# Substitutions in a minibinder against bacterial dihydrofolate reductase

Target, bacterial dihydrofolate reductase: MLVSIIVAASENNVIGINNMLPWRLSTDLKYFKSTTLGKPIVMGRKTFESLGKPLPGRPNIVITRQADYQPEGVYVVGSIKEGIEKAKTFEGEELFITGGSQIFEQAWPLIERIYLTRVYAVVPGDAFFPQIDGSEFELVSDERHEADEKNEHPFSFQVWERIKY

Starting binder: QDEEEELAEEFEEAIEQLEEALEEIESGEFDKKEIKRVLQPPNSFIFQFAMEDDDDFGDELRELYDRVVDLWDELRKELIKLIKQ

Co-folded model of the target and the binder:
Amino acid sequence: MLVSIIVAASENNVIGINNMLPWRLSTDLKYFKSTTLGKPIVMGRKTFESLGKPLPGRPNIVITRQADYQPEGVYVVGSIKEGIEKAKTFEGEELFITGGSQIFEQAWPLIERIYLTRVYAVVPGDAFFPQIDGSEFELVSDERHEADEKNEHPFSFQVWERIKY
Amino acid sequence: QDEEEELAEEFEEAIEQLEEALEEIESGEFDKKEIKRVLQPPNSFIFQFAMEDDDDFGDELRELYDRVVDLWDELRKELIKLIKQ
Repeated sequence: MLVSIIVAASENNVIGINNMLPWRLSTDLKYFKSTTLGKPIVMGRKTFESLGKPLPGRPNIVITRQADYQPEGVYVVGSIKEGIEKAKTFEGEELFITGGSQIFEQAWPLIERIYLTRVYAVVPGDAFFPQIDGSEFELVSDERHEADEKNEHPFSFQVWERIKY
Repeated sequence: QDEEEELAEEFEEAIEQLEEALEEIESGEFDKKEIKRVLQPPNSFIFQFAMEDDDDFGDELRELYDRVVDLWDELRKELIKLIKQ
């Protein structure tokens, strides 16, 4: 099963500010839906709590060390590796790590593909996505979109794949 | 039918909560410690509703959803201004 990240990040690699998204990008929400539907999503507890409920139509796997944490409708695991192993019990070829910052950093060695919505703006923030190293990942797809009434900034849907030497 | 009425009531409640938060900001009464509390319900709503099939919505629910999103966008912008102060 392919281990992927899906994330939206600004030009200065911001993914959030005070648990808010720094932007409105309605087209990105639809992209997230269509890309992850029917496939396992793996996230940290704080990311799940910002959602409030599991996202419908896919397995929701939440990483936490809190022993009594068992929200309805999710699978709770103690580590990223346990999260990936739980994801592999479902049918399919791909799982998605959806954040936050610490989860992305801890999972980084295991990541094979990154679905990056690159938001063409410099914004303030307190949560960040790691800088992608071009010797480690290569850009294989870049679909540019313009800003409009429901998308505050121009952005691209990019796909990066880990380089195999 | 009853499910649509329950959803409409949830959207109307979200609208009221968002309007209250915006009024608190305008009056200078908003406590920055409340950012997570005021944003978690509308964040959840927007993500959940974006996952639904648009064909399931009647015009009334769609208008209420759009209202929630517009108020959320306004609140988000105002909170970013407060953080930058």

All structures and outcomes described here are computed predictions, and none is a measurement.

1. With tyrosine in place of binder Ala50, glutamate in place of Asp66 and phenylalanine in place of Arg76, the predicted interface is far less stable than that of the baseline (the best design so far, here the starting binder). The variant cannot be placed reliably on the target. In the baseline, Arg76 on helix 3 lies against target Pro22 and Trp23, hydrogen-bonds to the Pro22 backbone and forms a salt bridge with target Glu152. Phenylalanine can make neither polar bond, and tyrosine may crowd target Leu29, but the effects cannot be separated.

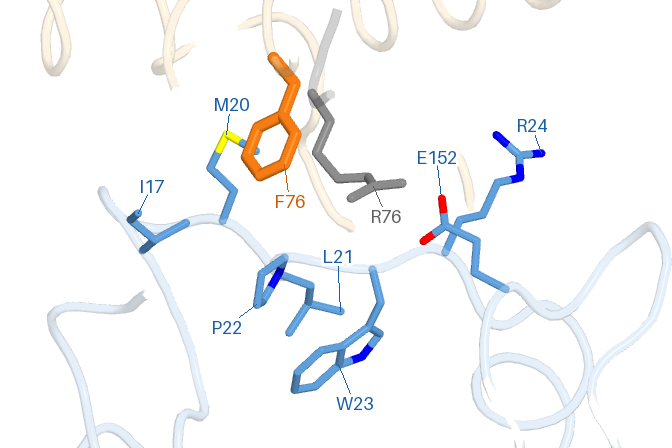
Phenylalanine in place of Arg76 near target Pro22, Trp23 and Glu152, with the old side chain gray, the new one orange and target residues blue. The close-ups each come from a single predicted structure, whose polar contacts are dashed; some don't hold up in repeat predictions, and the text doesn't count them.

2. With asparagine in place of Asp66, glutamine in place of Arg76 and proline in place of Ile83, predicted affinity falls sharply. No dependable binding mode emerges. Glutamine lacks the charge to pair with target Glu152, while proline may distort the end of helix 3, where Ile83 meets target Ile17 and Asn18.

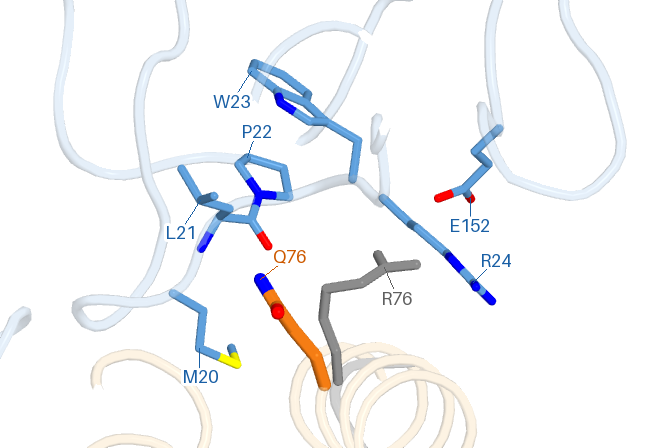
Glutamine in place of Arg76, laid onto the earlier design's pose, with target Pro22, Trp23 and Glu152.

3. For the variant with glutamine in place of Asn43, predicted binding strength is higher than for the baseline. Asn43, on helix 2, only grazes target Asn19 and Ser50. Glutamine hydrogen-bonds to the backbone of target Asn19 and Leu21, presumably because one extra methylene brings its amide within reach. Binder Trp72 also gains contact with Leu21. This variant becomes the baseline.

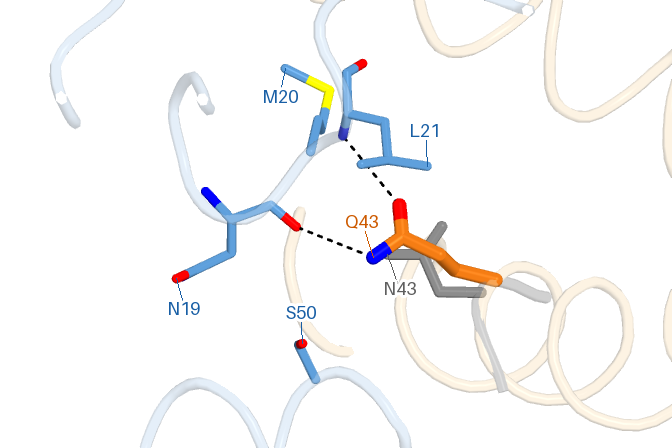
Glutamine in place of Asn43, with target Asn19, Met20 and Leu21.

4. If histidine is put in place of Gln43, glycine in place of Asp70 and aspartate in place of Lys84, the target is expected to find the binder a looser partner. Histidine loses both backbone hydrogen bonds, and glycine gives up a salt bridge with target Arg24. Binder Trp72 also parts from target Leu21 and Arg24, while position 84 still only brushes target Pro124. Either polar loss could contribute.

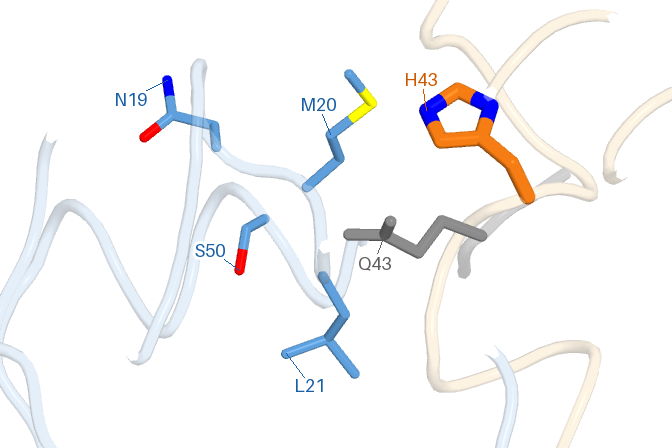
Histidine in place of Gln43, with target Asn19, Met20 and Leu21.

5. With asparagine in place of Glu52, the modelled interface is about as stable as before. This residue at the end of helix 2 hydrogen-bonds to target Lys33 through its own backbone, which likely explains why the side chain can change. The baseline stands.

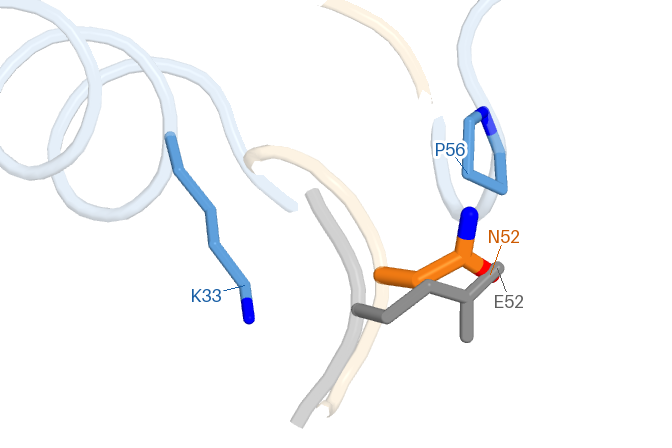
Asparagine in place of Glu52, with target Lys33 and Pro56.

6. With valine in place of Ile35, glycine in place of Gln43 and arginine in place of Asp54, computed affinity drops greatly. The binder's placement becomes uncertain. Ile35 hardly reaches target Asn18 and Asp54 has no lasting contact, so suspicion falls on glycine, which removes the Gln43 amide and may loosen helix 2.

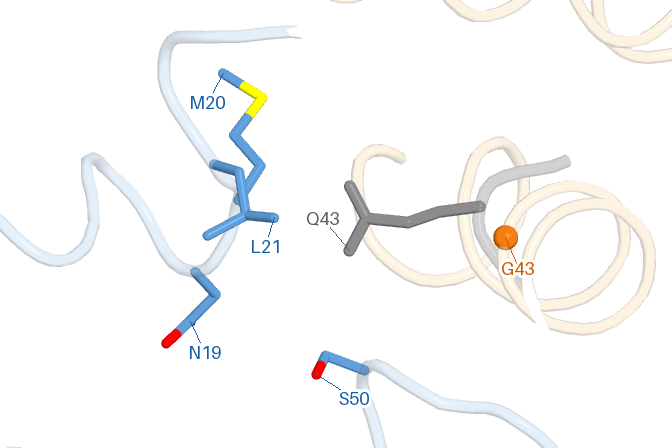
Glycine in place of Gln43, with target Asn19, Met20 and Leu21.

7. For the variant with tryptophan in place of Tyr65, serine in place of Val69 and methionine in place of Arg76, predicted binding is much weaker. No trustworthy complex results. Tyr65 has no persistent contact to lose, but serine offers target Arg24 less nonpolar surface than valine, and methionine cannot reproduce arginine's bonds to target Pro22 and Glu152.

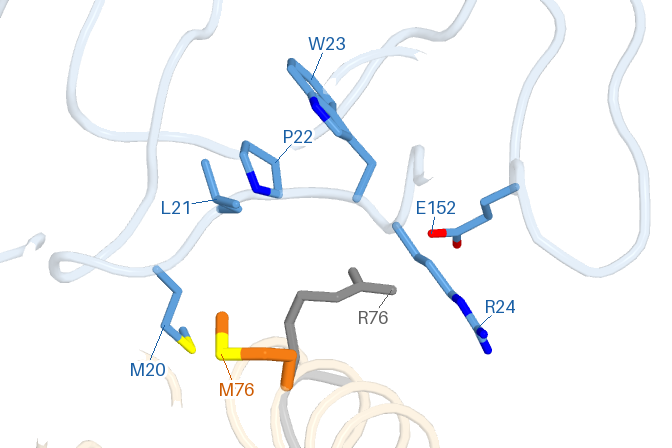
Methionine in place of Arg76, laid onto the earlier design's pose, with target Pro22, Trp23 and Glu152.

8. Given asparagine in place of Gln40, lysine in place of Ile46 and phenylalanine in place of Tyr65, the binder is predicted to be a far looser partner. Position 40 loses target Ser50, and position 46 loses its slight contact with target Leu29. The binder shifts, gaining some nonpolar contacts but breaking the hydrogen bonds from its Gln43 and Ser44 to the target backbone. The new contacts apparently do not compensate.

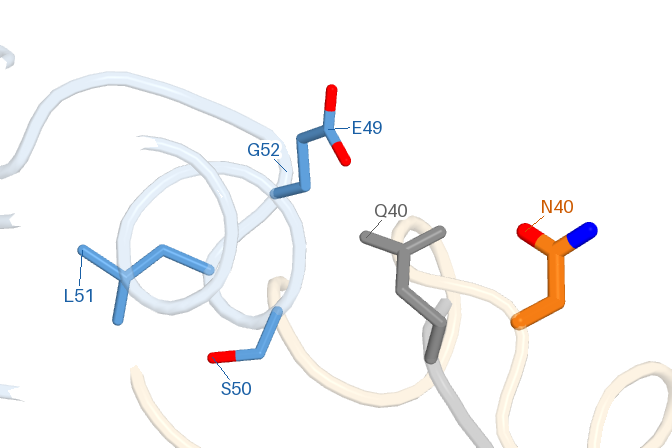
Asparagine in place of Gln40, with target Glu49, Ser50 and Leu51.

9. With asparagine in place of Ile35, glutamate in place of Asp53 and methionine in place of Ile80, the predicted interface is much less stable. The variant has no reliable position on the target. All three original residues touch the target only lightly, so their contacts do not explain the loss.

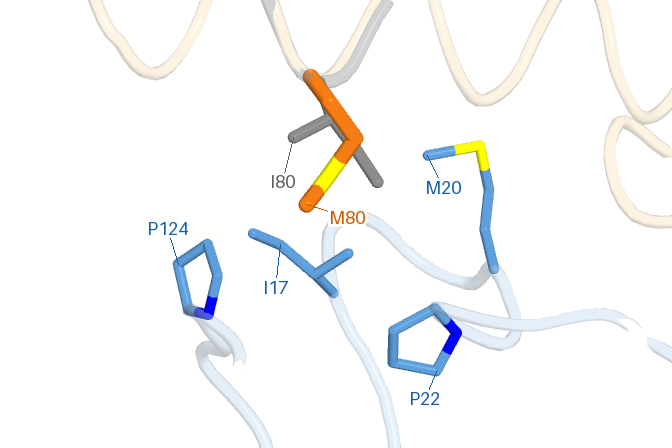
Methionine in place of Ile80, with target Ile17, Met20, Pro22 and Pro124.

10. With lysine in place of Gln43, affinity is expected to decrease steeply. Lysine holds no lasting contact, and the binder moves: its Phe45 meets target Leu29, Phe32 and Leu51, while its Gln40, Ser44 and Phe47 each lose a contact. This lone substitution suggests that length is insufficient here, and that the site prefers an amide able to both donate and accept hydrogen bonds.

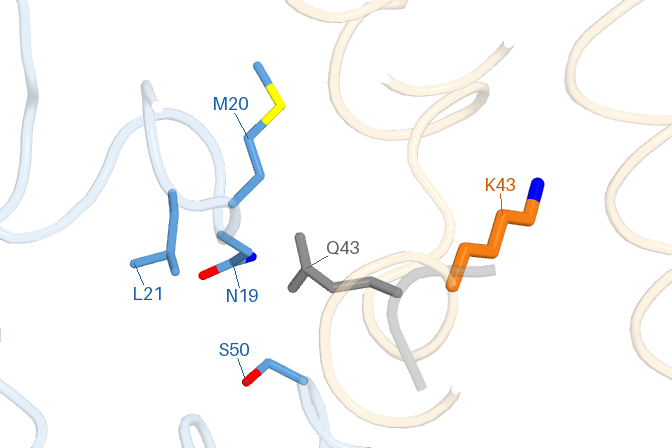
Lysine in place of Gln43, with target Asn19, Met20 and Leu21.

11. For the variant with lysine in place of Gln40, leucine in place of Met51 and lysine in place of Arg76, modelled binding strength is far below the baseline's. Its docking is unresolved. Lysine at 76 keeps the charge but lacks arginine's flat, multiply bonding guanidinium group. Branched leucine may also fit poorly where Met51 lies against target Phe32, Lys33, Leu55 and Pro56, and the Gln40 contact with target Ser50 is at risk.

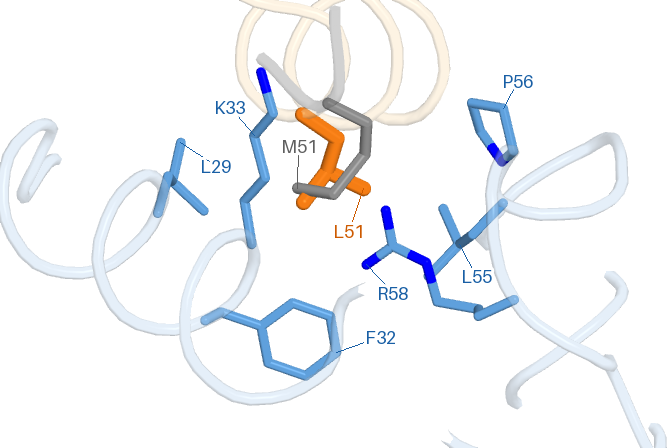
Leucine in place of Met51, with target Phe32, Lys33, Leu55 and Pro56.

12. If leucine is put in place of Gln48, proline in place of Asp53 and leucine in place of Ile83, the prediction is a looser partner for the target. Positions 53 and 83 keep their contacts, but Leu48 cannot make glutamine's hydrogen bonds to the backbone of target Lys53 and Pro54. The binder slides, and Gln43 loses its bonds too. A new salt bridge from binder Glu10 to target Lys53 seems not to make up for this.

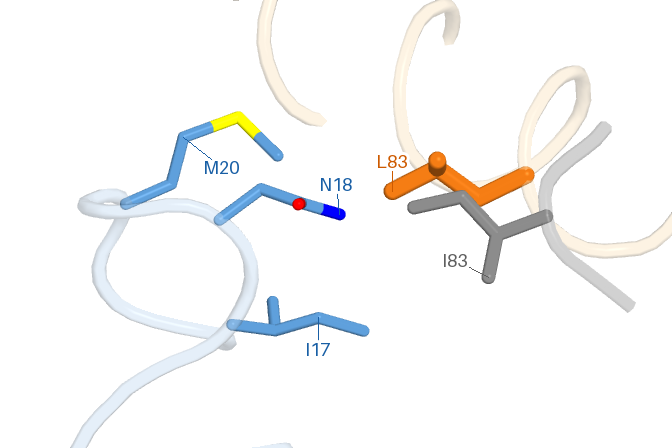
Leucine in place of Ile83, with target Ile17, Asn18 and Met20.

13. With valine in place of Ala50, asparagine in place of Glu52 and glutamate in place of Asp66, the predicted interface is more stable. Valine extends alanine's contact with target Leu29 to Lys30, and its backbone bonds to target Lys33. Asn52 trades its Lys33 bond for contact with target Pro56, and the longer Glu66 reaches target Lys150 in a salt bridge. Gln43 loses its bond to target Asn19. Because Asn52 alone makes little difference, the gain probably involves Val50, Glu66 or both. All three are carried forward.

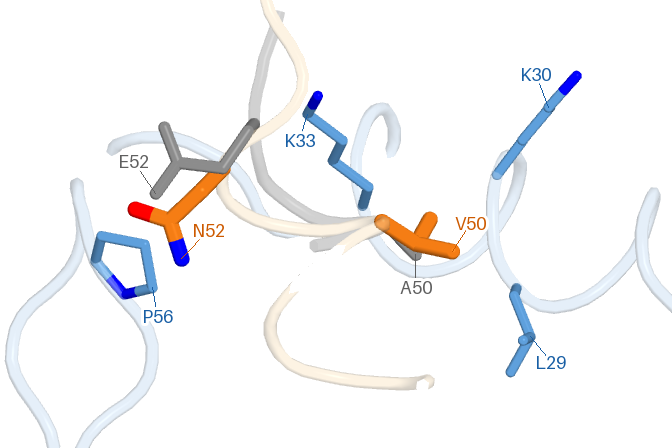
Valine in place of Ala50 and asparagine in place of Glu52, with target Leu29, Lys30, Lys33 and Pro56.

14. With valine in place of Leu39, glutamine in place of Met51 and leucine in place of Lys84, computed affinity increases. Val39 and Leu84 retain contact with target Met20 and Pro124, respectively. Gln51 gives up methionine's contacts with target Phe32 and Leu55 but stays against Lys33 and Pro56, adding hydrogen bonds to Arg58, to the Leu29 backbone and, through its own backbone, to Lys33. Binder Gln43 also regains its bond to target Asn19. An amide plausibly suits the partly polar site around position 51, although its effect is not isolated. All three enter the baseline.

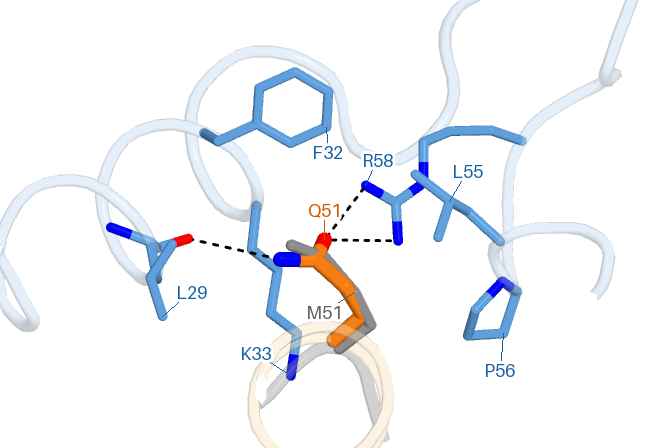
Glutamine in place of Met51, with target Leu29, Lys33, Pro56 and Arg58.

15. For the variant with asparagine in place of Glu29 and leucine in place of both Gln40 and Gln48, predicted binding strength is much lower. Binder position 29 contacts the target in neither form. The leucines still touch the target, but position 40 loses a hydrogen bond to the backbone of target Glu49, and position 48 loses those to target Leu51 and Lys53. Gln43 also lets go of target Leu21. Nonpolar contact appears a poor exchange for these bonds taken together.

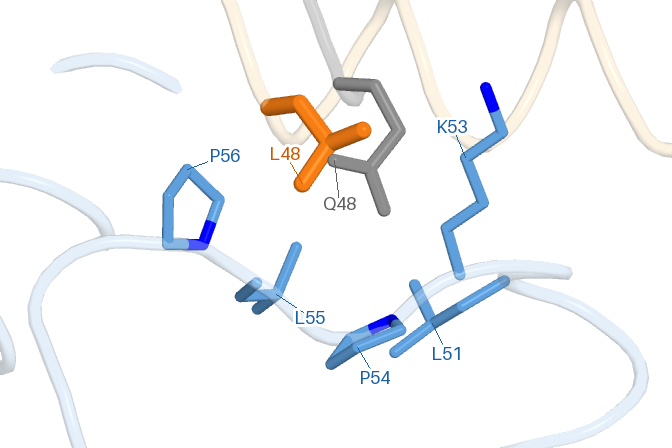
Leucine in place of Gln48, with target Leu51, Lys53 and Pro56.

16. With leucine in place of Gln40, alanine in place of Val69 and lysine in place of Glu74, the binder is expected to be an essentially unchanged partner. Leu40 again keeps target Ser50 and loses the Glu49 bond. Ala69 still touches target Arg24, whose salt bridge passes from binder Asp70 to Asp73, and position 74 remains out of contact. Tolerance of Leu40 here points to Leu48 as the likelier cause of the preceding loss. The baseline stands.

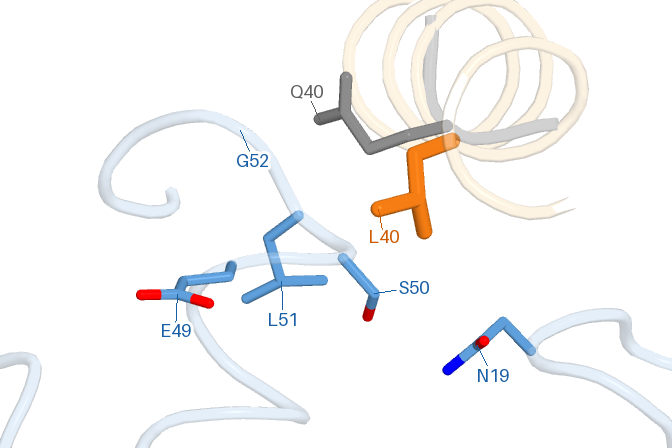
Leucine in place of Gln40, with target Glu49, Ser50 and Leu51.

The best design is variant 14, carrying Val39, Gln43, Val50, Gln51, Asn52, Glu66 and Leu84. Its interface is modelled with confidence, and it is predicted to bind far better than the starting binder.

Final binder: QDEEEELAEEFEEAIEQLEEALEEIESGEFDKKEIKRVVQPPQSFIFQFVQNDDDDFGDELRELYERVVDLWDELRKELIKLILQ

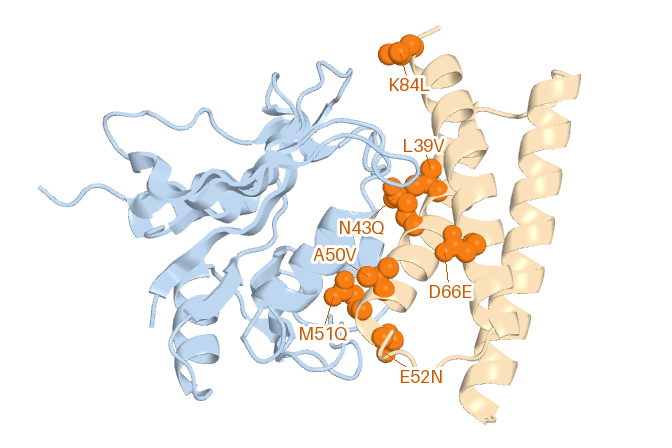
The final complex, with the target pale blue, the binder pale orange and side chains that differ from the start as orange spheres.

Against this target, the predictions favor a helix 2 that hydrogen-bonds to exposed target backbone. Glutamine at binder position 43 has the clearest support, joined by Ser44, Gln48 and Gln51, the last also reaching target Arg58. Nonpolar side chains complete the fit: Phe47 against target Leu29, Phe32, Leu51 and Leu55, Val50 beside target Leu29, and Val39, Trp72 and Leu79 around target Met20. On helix 3, they favor arginine at 76 for target Pro22, Trp23 and Glu152, with acidic residues at 66 for target Lys150 and at 70 or 73 for target Arg24. Positions 40, 52 and 69 accept some change. The predictions argue against lysine at 43 and, less directly, against histidine or glycine there, leucine at 48 and the replacement of Arg76, since those substitutions occur only alongside others.